# Nanobody variants against a ribonuclease P protein component

This site on the ribonuclease P protein component of an Oscillospiraceae bacterium posed a mixed chemical problem: a binder had to cover exposed aromatic rings and valines while accommodating the lysines and arginine beside them. Every structure and binding outcome here came from computation, not experiment.

Target sequence: MKRYISIKENKDFKRLYFRGKSFVDPCFVMYVAKGKKGKTRIGITAGKKIGCAVCRNRAKRLIRAAFSSLANRITPGYDFIFVARIRMLEKKSYTIAEGMEKHLRAAGVWCEIPSD

Starting nanobody: DVQLVESGGGLVQPGGSLRLSCAASGFTLSTYGMSWFRQAPGKEREFIGAIMASEGFTYYADSEKGRFTISRDNSKNTLYLQMNSLRPEDTAVYYCAAAEGLVSTRISRYDYWGQGTLVTVSS

A model of the two together, with the target as the first chain:
Amino acid sequence: MKRYISIKENKDFKRLYFRGKSFVDPCFVMYVAKGKKGKTRIGITAGKKIGCAVCRNRAKRLIRAAFSSLANRITPGYDFIFVARIRMLEKKSYTIAEGMEKHLRAAGVWCEIPSD
Amino acid sequence: DVQLVESGGGLVQPGGSLRLSCAASGFTLSTYGMSWFRQAPGKEREFIGAIMASEGFTYYADSEKGRFTISRDNSKNTLYLQMNSLRPEDTAVYYCAAAEGLVSTRISRYDYWGQGTLVTVSS
């Protein structure tokens, strides 16, 4: 069962870009801000520099796979935006997840005891 | 290599308008978060506004909302700052800045900076 909800509205993207905290990884930029209690929401963007639609869709799948692998360690009540960077296409989802964990810990939204 | 070059600064009378340009080379403007900052004599460099890469979302500091407009022309790889209703307090060196996939109000978060263009608002 999914542990997160997709962000779809422009107002939420703008809020996270301009009001959220940002964390830069070689493969992505992560924005984070408080959201609704008990909920985890994620938005993913991949600009045209990433490449064709196939490449952009692959970048999004890598981010989703990485986030899903960590979801039981993420403090509820936060919204995230991930912006894909070109270098991620050379990486596997496990490598993306390692970087993502580092930034989730730095953001203070990491649970040392996983939830089920 | 990445370069940002501001232009369009100069002397303008109070109440006047001025459009600044920031020409980018070495990268595609629309794939970067871009911001304008300014620094008045004796003051810290302050955030004016930003535009997010492919989405084109804009955001402005509350003090500048309504007077300044950020736009870009991707065919010319150029960022613009339209400044209206200028006041003597707007006298400063104006800078553009860029970072891949990132917008921020903090100067330390940007990878590339221009050299700045001076705007003087005086009678």

Numbering ran sequentially along each chain, without an antibody scheme. Initially, binder CDR2 lay against the target helix bearing Y17 and F18, while CDR3 also reached target S22, Y31 and R85. Each trial mutated the incumbent, the best design so far, and only improvements were carried forward.

Trial 1. When F57->Y and V103->Y were introduced into the starting design, predicted binding declined sharply. Both original residues had rested on target Y17 and F18, and the variant had no reliable pose. Added bulk and hydroxyl groups may have disrupted this nonpolar fit.

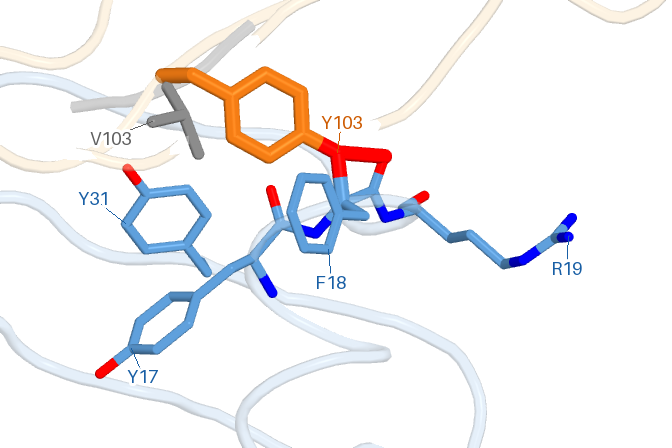
V103->Y near target Y17, F18 and Y31, with the old side chain gray, the new one orange and target residues blue. The close-ups each come from a single predicted structure, whose polar contacts are dashed; the text follows the consensus of the predictions, so the two can differ.

Trial 2. E100->D with G101->Y weakened predicted affinity. Binder E100 had formed a salt bridge with target R85, and the G101 backbone a hydrogen bond with target Y31. The variant could not be placed confidently, leaving aspartate's shorter reach and tyrosine's bulk as possible causes.

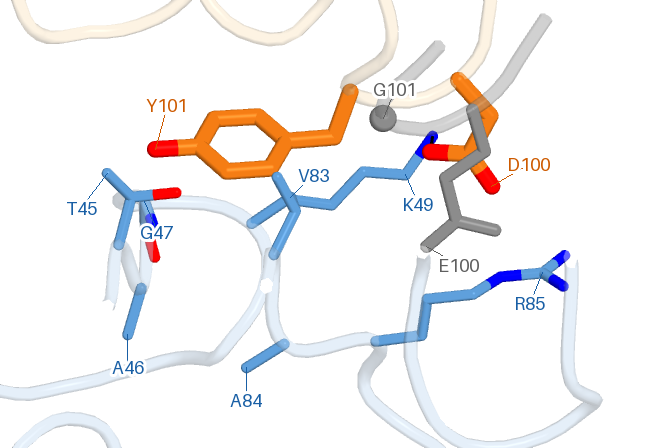
G101->Y and E100->D near target K49, V83 and R85.

Trial 3. In the mutant carrying E55->R and F57->Y, modelled binding was greatly diminished. Binder E55 had hydrogen-bonded to target Y17, while F57 had lain along target N10, F13, K14, Y17 and F18. No dependable pose emerged, and the effects of the charge reversal and the new hydroxyl could not be separated.

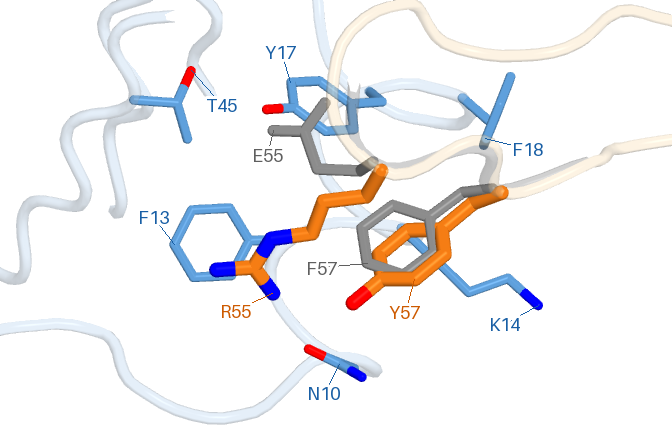
F57->Y and E55->R, laid onto the earlier pose, near target N10, F13 and Y17.

Trial 4. M52->G and E55->R, applied together, yielded a much looser predicted binder. Binder M52 had touched target Y17 and V83. Glycine removed that side chain and may have made CDR2 too flexible, but the new geometry was uncertain.

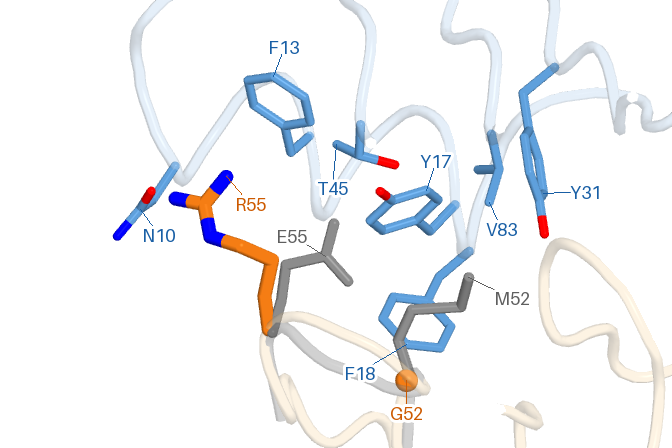
E55->R and M52->G, laid onto the earlier pose, near target F13, Y17 and V83.

Trial 5. Against the incumbent, the M52->L, Y59->M variant lost heavily on computed affinity. Binder Y59 had leaned on target F18. Losing that ring contact, or branching the side chain beside target Y17, could have been responsible; no trustworthy pose distinguished them.

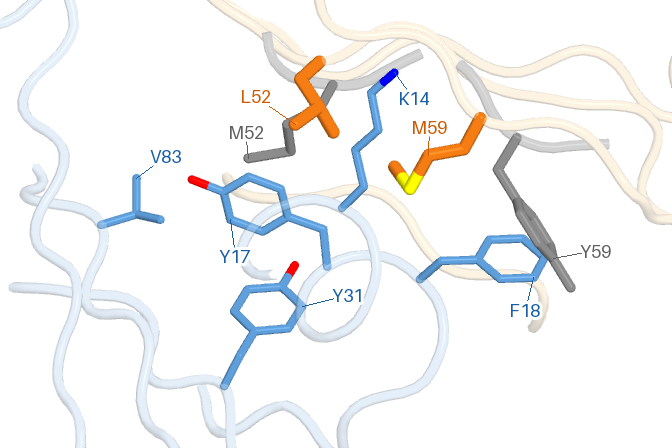
M52->L and Y59->M near target Y17, F18 and V83.

Trial 6. When S54->D and E55->R were introduced, predicted binding improved, and the variant became the incumbent. Where binder S54 had grazed target G47, D54 hydrogen-bonded to target Y17 and T45. Binder R55 exchanged glutamate's bond to target Y17 for one to N10 and lay against F13, while binder L102 gained target V24. Aspartate may have taken over glutamate's role, which would explain why E55->R fared better here than with its earlier partners.

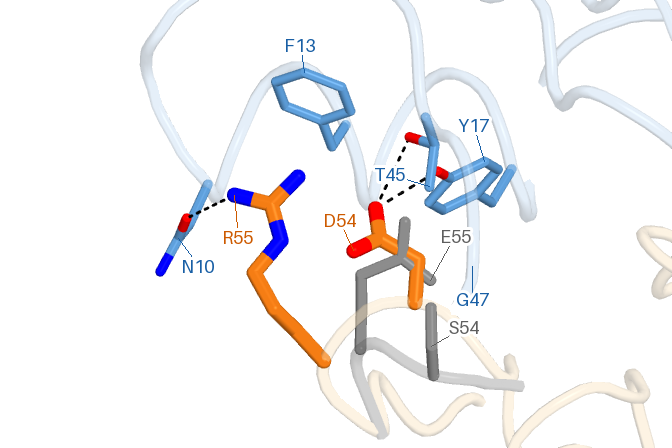
S54->D and E55->R near target N10, F13, Y17 and T45.

Trial 7. Y59->E with R109->Q greatly weakened predicted affinity. Binder R109 had hydrogen-bonded to both backbone and side chain of target S22. No convincing pose remained; glutamine may have fallen short, or glutamate may have been too polar beside target F18.

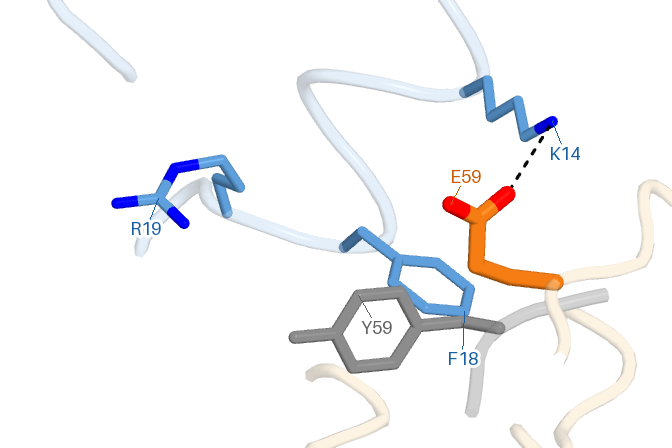
Y59->E near target K14, F18 and R19.

Trial 8. In the M52->S, I107->A mutant, modelled binding was enhanced, and both mutations were kept. Serine touched target Y17 as methionine had, and binder position 107 made no lasting target contact before or after. The contacts did not explain the gain.

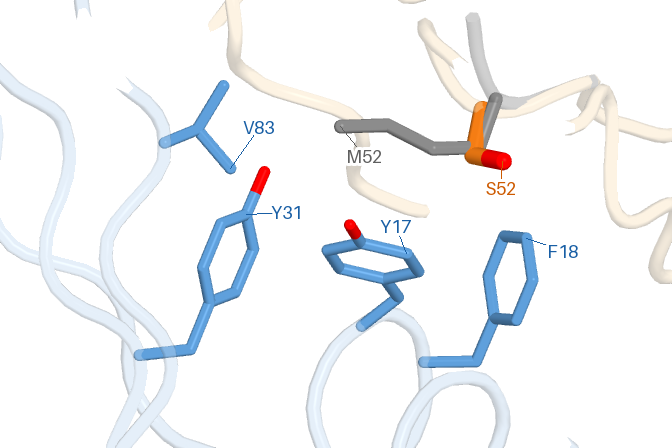
M52->S near target Y17, F18, Y31 and V83.

Trial 9. T28->H and R109->Y, applied to the incumbent, yielded a looser predicted binder. Binder H28 lost threonine's faint contact with target K49, and Y109 only brushed target S22, forfeiting both hydrogen bonds. Packing on target Y17 and V29 also receded. These losses apparently outweighed a new salt bridge from binder E100 to target K49.

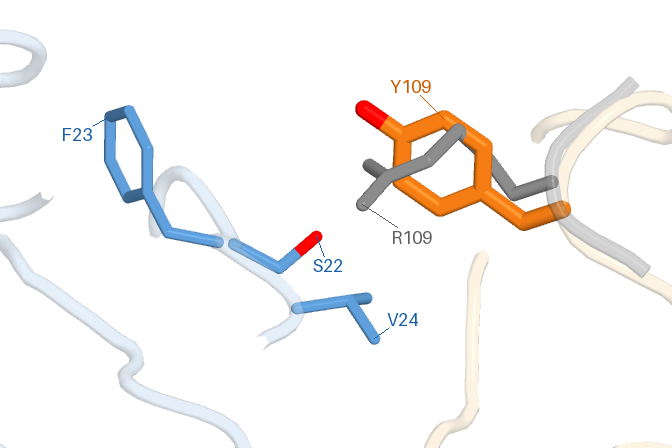
R109->Y near target S22, F23 and V24.

Trial 10. Against the incumbent, the R55->Y, E100->S variant lost badly on computed affinity. Binder R55 had engaged target N10 and F13, and E100 had held target R85 and the I86 backbone. The new pose was unreliable, but serine's inability to form a salt bridge was a plausible cost.

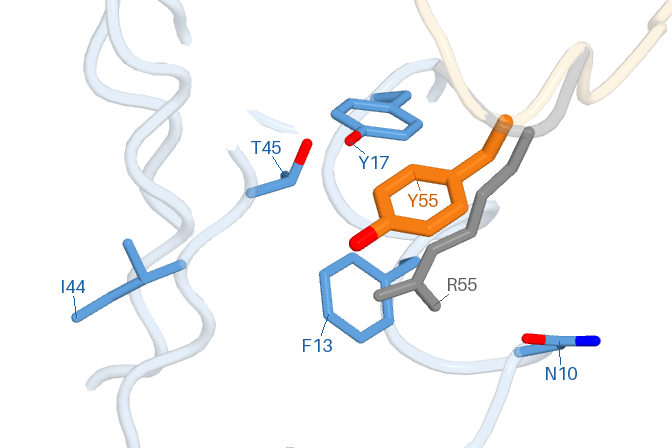
R55->Y, laid onto the earlier pose, near target N10, F13 and Y17.

Trial 11. When S52->Y and E100->Q were introduced, predicted binding fell steeply. With no credible pose, two explanations stayed open: tyrosine may have crowded target Y17, and neutral glutamine lacked the charge that had paired with target R85.

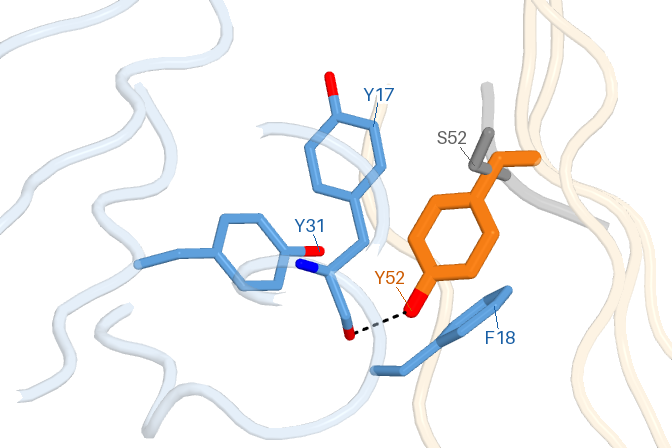
S52->Y near target Y17, F18 and Y31.

Trial 12. S52->V with G101->D left predicted affinity about the same, so the incumbent stayed. Binder V52 reached target F18 as well as Y17. Binder D101 lacked glycine's backbone bond to target Y31 but formed salt bridges with target K49 and R85. Meanwhile binder E100 lost its own bridge, and contacts with target F13 and V29 thinned. Gains and losses seemed to cancel.

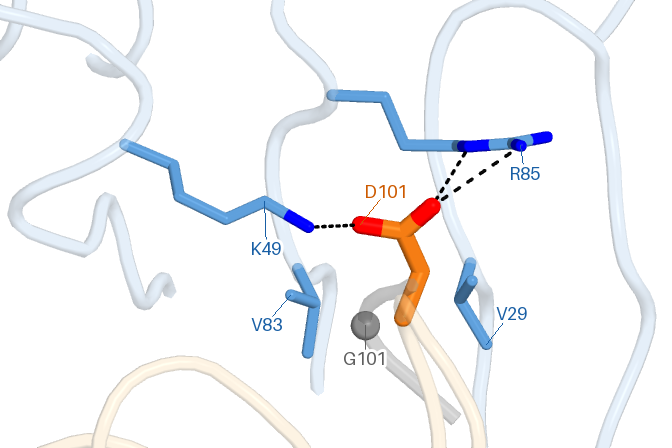
G101->D near target V29, K49, V83 and R85.

Trial 13. In the F57->W, L102->F mutant, modelled binding was severely diminished. Binder W57 lost target F18 and F102 lost target V24. Backbone hydrogen bonds from binder T58 to target K14 and binder G101 to target Y31 also vanished. Despite some new contacts elsewhere, the larger rings appeared to unseat the loops.

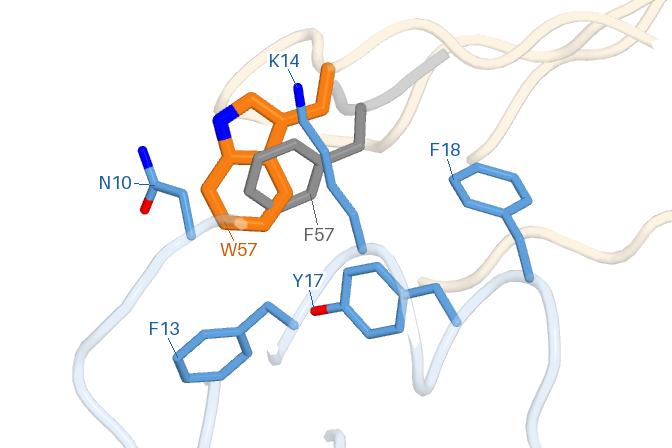
F57->W near target N10, F13, K14, Y17 and F18.

Trial 14. T28->P and A53->P, applied together, yielded a much tighter predicted binder, which became the incumbent. Binder P28 settled against target K49, which threonine had only skimmed, and P53 met target Y17 where alanine had made no stable contact. Binder S52 gained target F18, though L102 left target Y31. Proline offers nonpolar surface and restricts the backbone, and either property could have helped at either position.

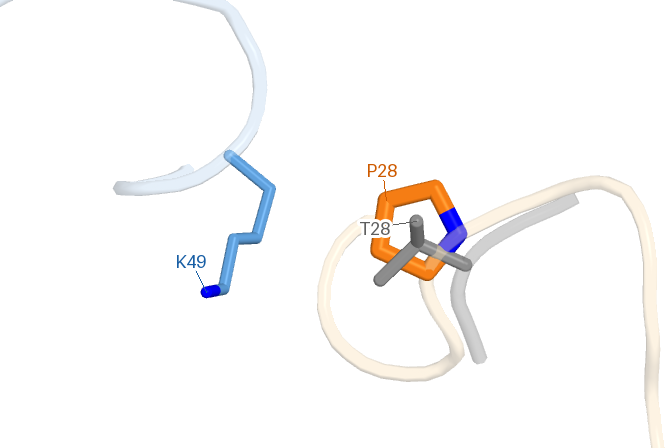
T28->P beside target K49.

Trial 15. Against the incumbent, the D54->E, L102->R variant lost by a wide margin on computed affinity. Binder D54 by then only grazed target T45 and G47, whereas L102 covered target V24 and V29. A charge probably suited those valines poorly, although no reliable pose confirmed it.

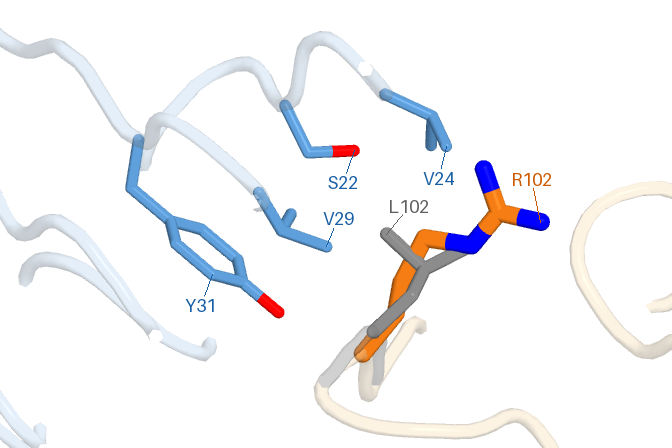
L102->R near target S22, V24, V29 and Y31.

Trial 16. When D54->Q and F57->E were introduced, predicted binding dropped sharply. The variant found no well-defined placement. Replacing the ring that spanned the target helix with a carboxylate seemed likelier to matter than changing the lightly engaged binder D54.

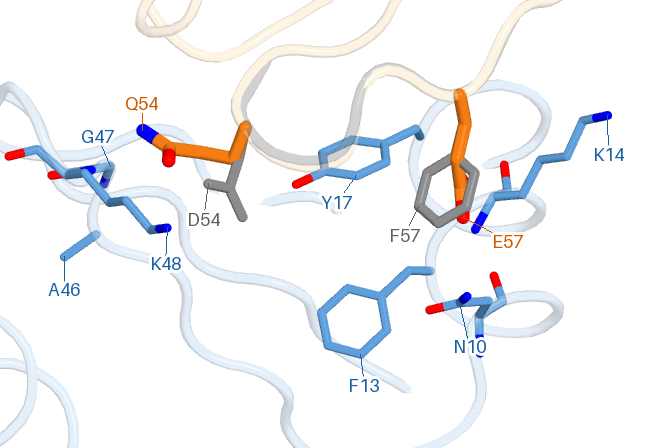
F57->E and D54->Q, laid onto the earlier pose, near target F13, K14, Y17 and G47.

Trial 17. R55->V with V103->W strongly weakened predicted affinity. Valine could not reproduce arginine's side-chain hydrogen bonding, which had involved target N10, and tryptophan may have overfilled the space beside target Y17 and F18. The resulting pose was too uncertain to tell.

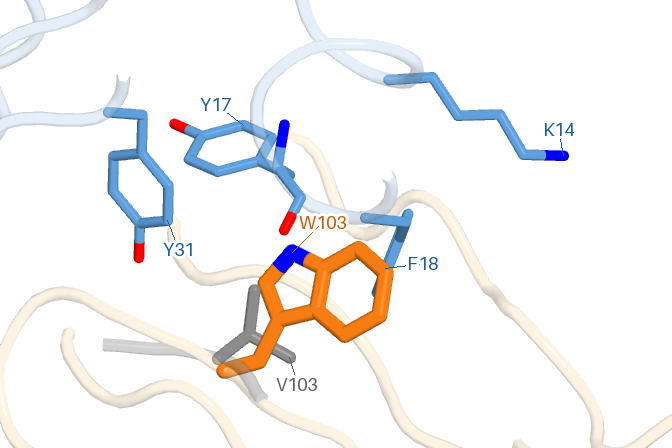
V103->W, laid onto the earlier pose, near target Y17, F18 and Y31.

Trial 18. In the G101->M, L102->F mutant, modelled binding was much diminished. Binder F102 added target S22 and Y31 to leucine's contacts, but M101 made only glancing contacts and lost the backbone bond to target Y31. Binder P28 and P53 also left target K49 and Y17, suggesting that extra CDR3 bulk shifted the nanobody.

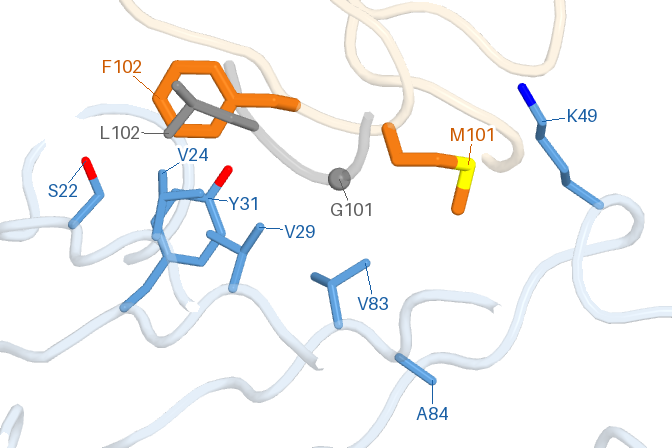
L102->F and G101->M near target V24, V29, Y31 and K49.

Trial 19. S52->Y and Y59->M, applied to the incumbent, yielded a far looser predicted binder. Both original residues had touched target F18, and binder S52 also target Y17. No secure pose resulted; crowding by tyrosine and loss of the ring at binder position 59 were both plausible.

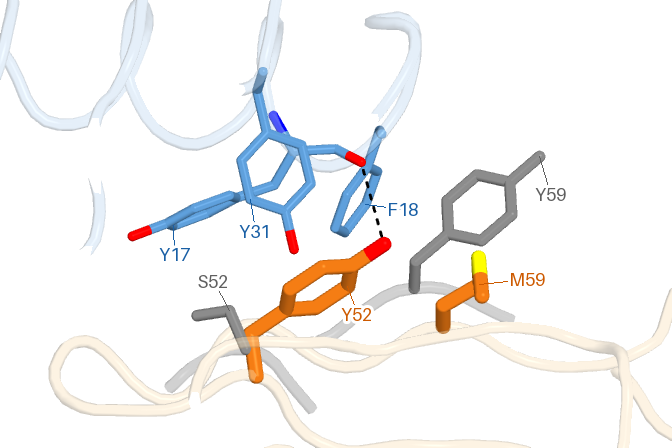
S52->Y and Y59->M near target Y17, F18 and Y31.

The best design came from trial 14 and was predicted to bind far better than the start. It carried T28->P, M52->S, A53->P, S54->D, E55->R and I107->A.

Final sequence: DVQLVESGGGLVQPGGSLRLSCAASGFPLSTYGMSWFRQAPGKEREFIGAISPDRGFTYYADSEKGRFTISRDNSKNTLYLQMNSLRPEDTAVYYCAAAEGLVSTRASRYDYWGQGTLVTVSS

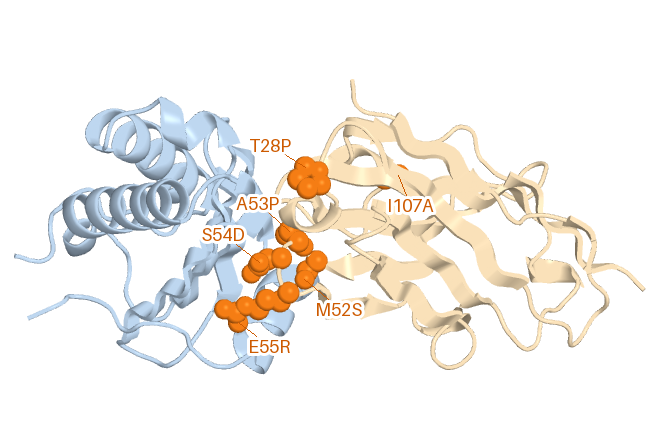
The final complex, with the target pale blue, the binder pale orange and side chains that differ from the start as orange spheres.

The predictions favored close, largely nonpolar coverage of target Y17 and F18: phenylalanine at binder position 57, tyrosine at 59, valine at 103, proline at 53 and a small side chain such as serine at 52. Binder L102 suited the target's strand valines, and binder P28 and T31 rested on target K49.

Around this core, they favored specific polar partners: binder D54 together with R55, which reached target N10; an acid, normally binder E100, for target R85; and binder R109 for target S22. Binder G101 preserved a backbone bond to target Y31, although aspartate was tolerated there alongside V52.

Because mutations came in pairs, these individual preferences remained inferences. The predictions disfavored variants with larger rings at binder position 57, bulky aromatics at 52 or 101–103, charges at 57, 59 or 102, or no acidic partner for target R85.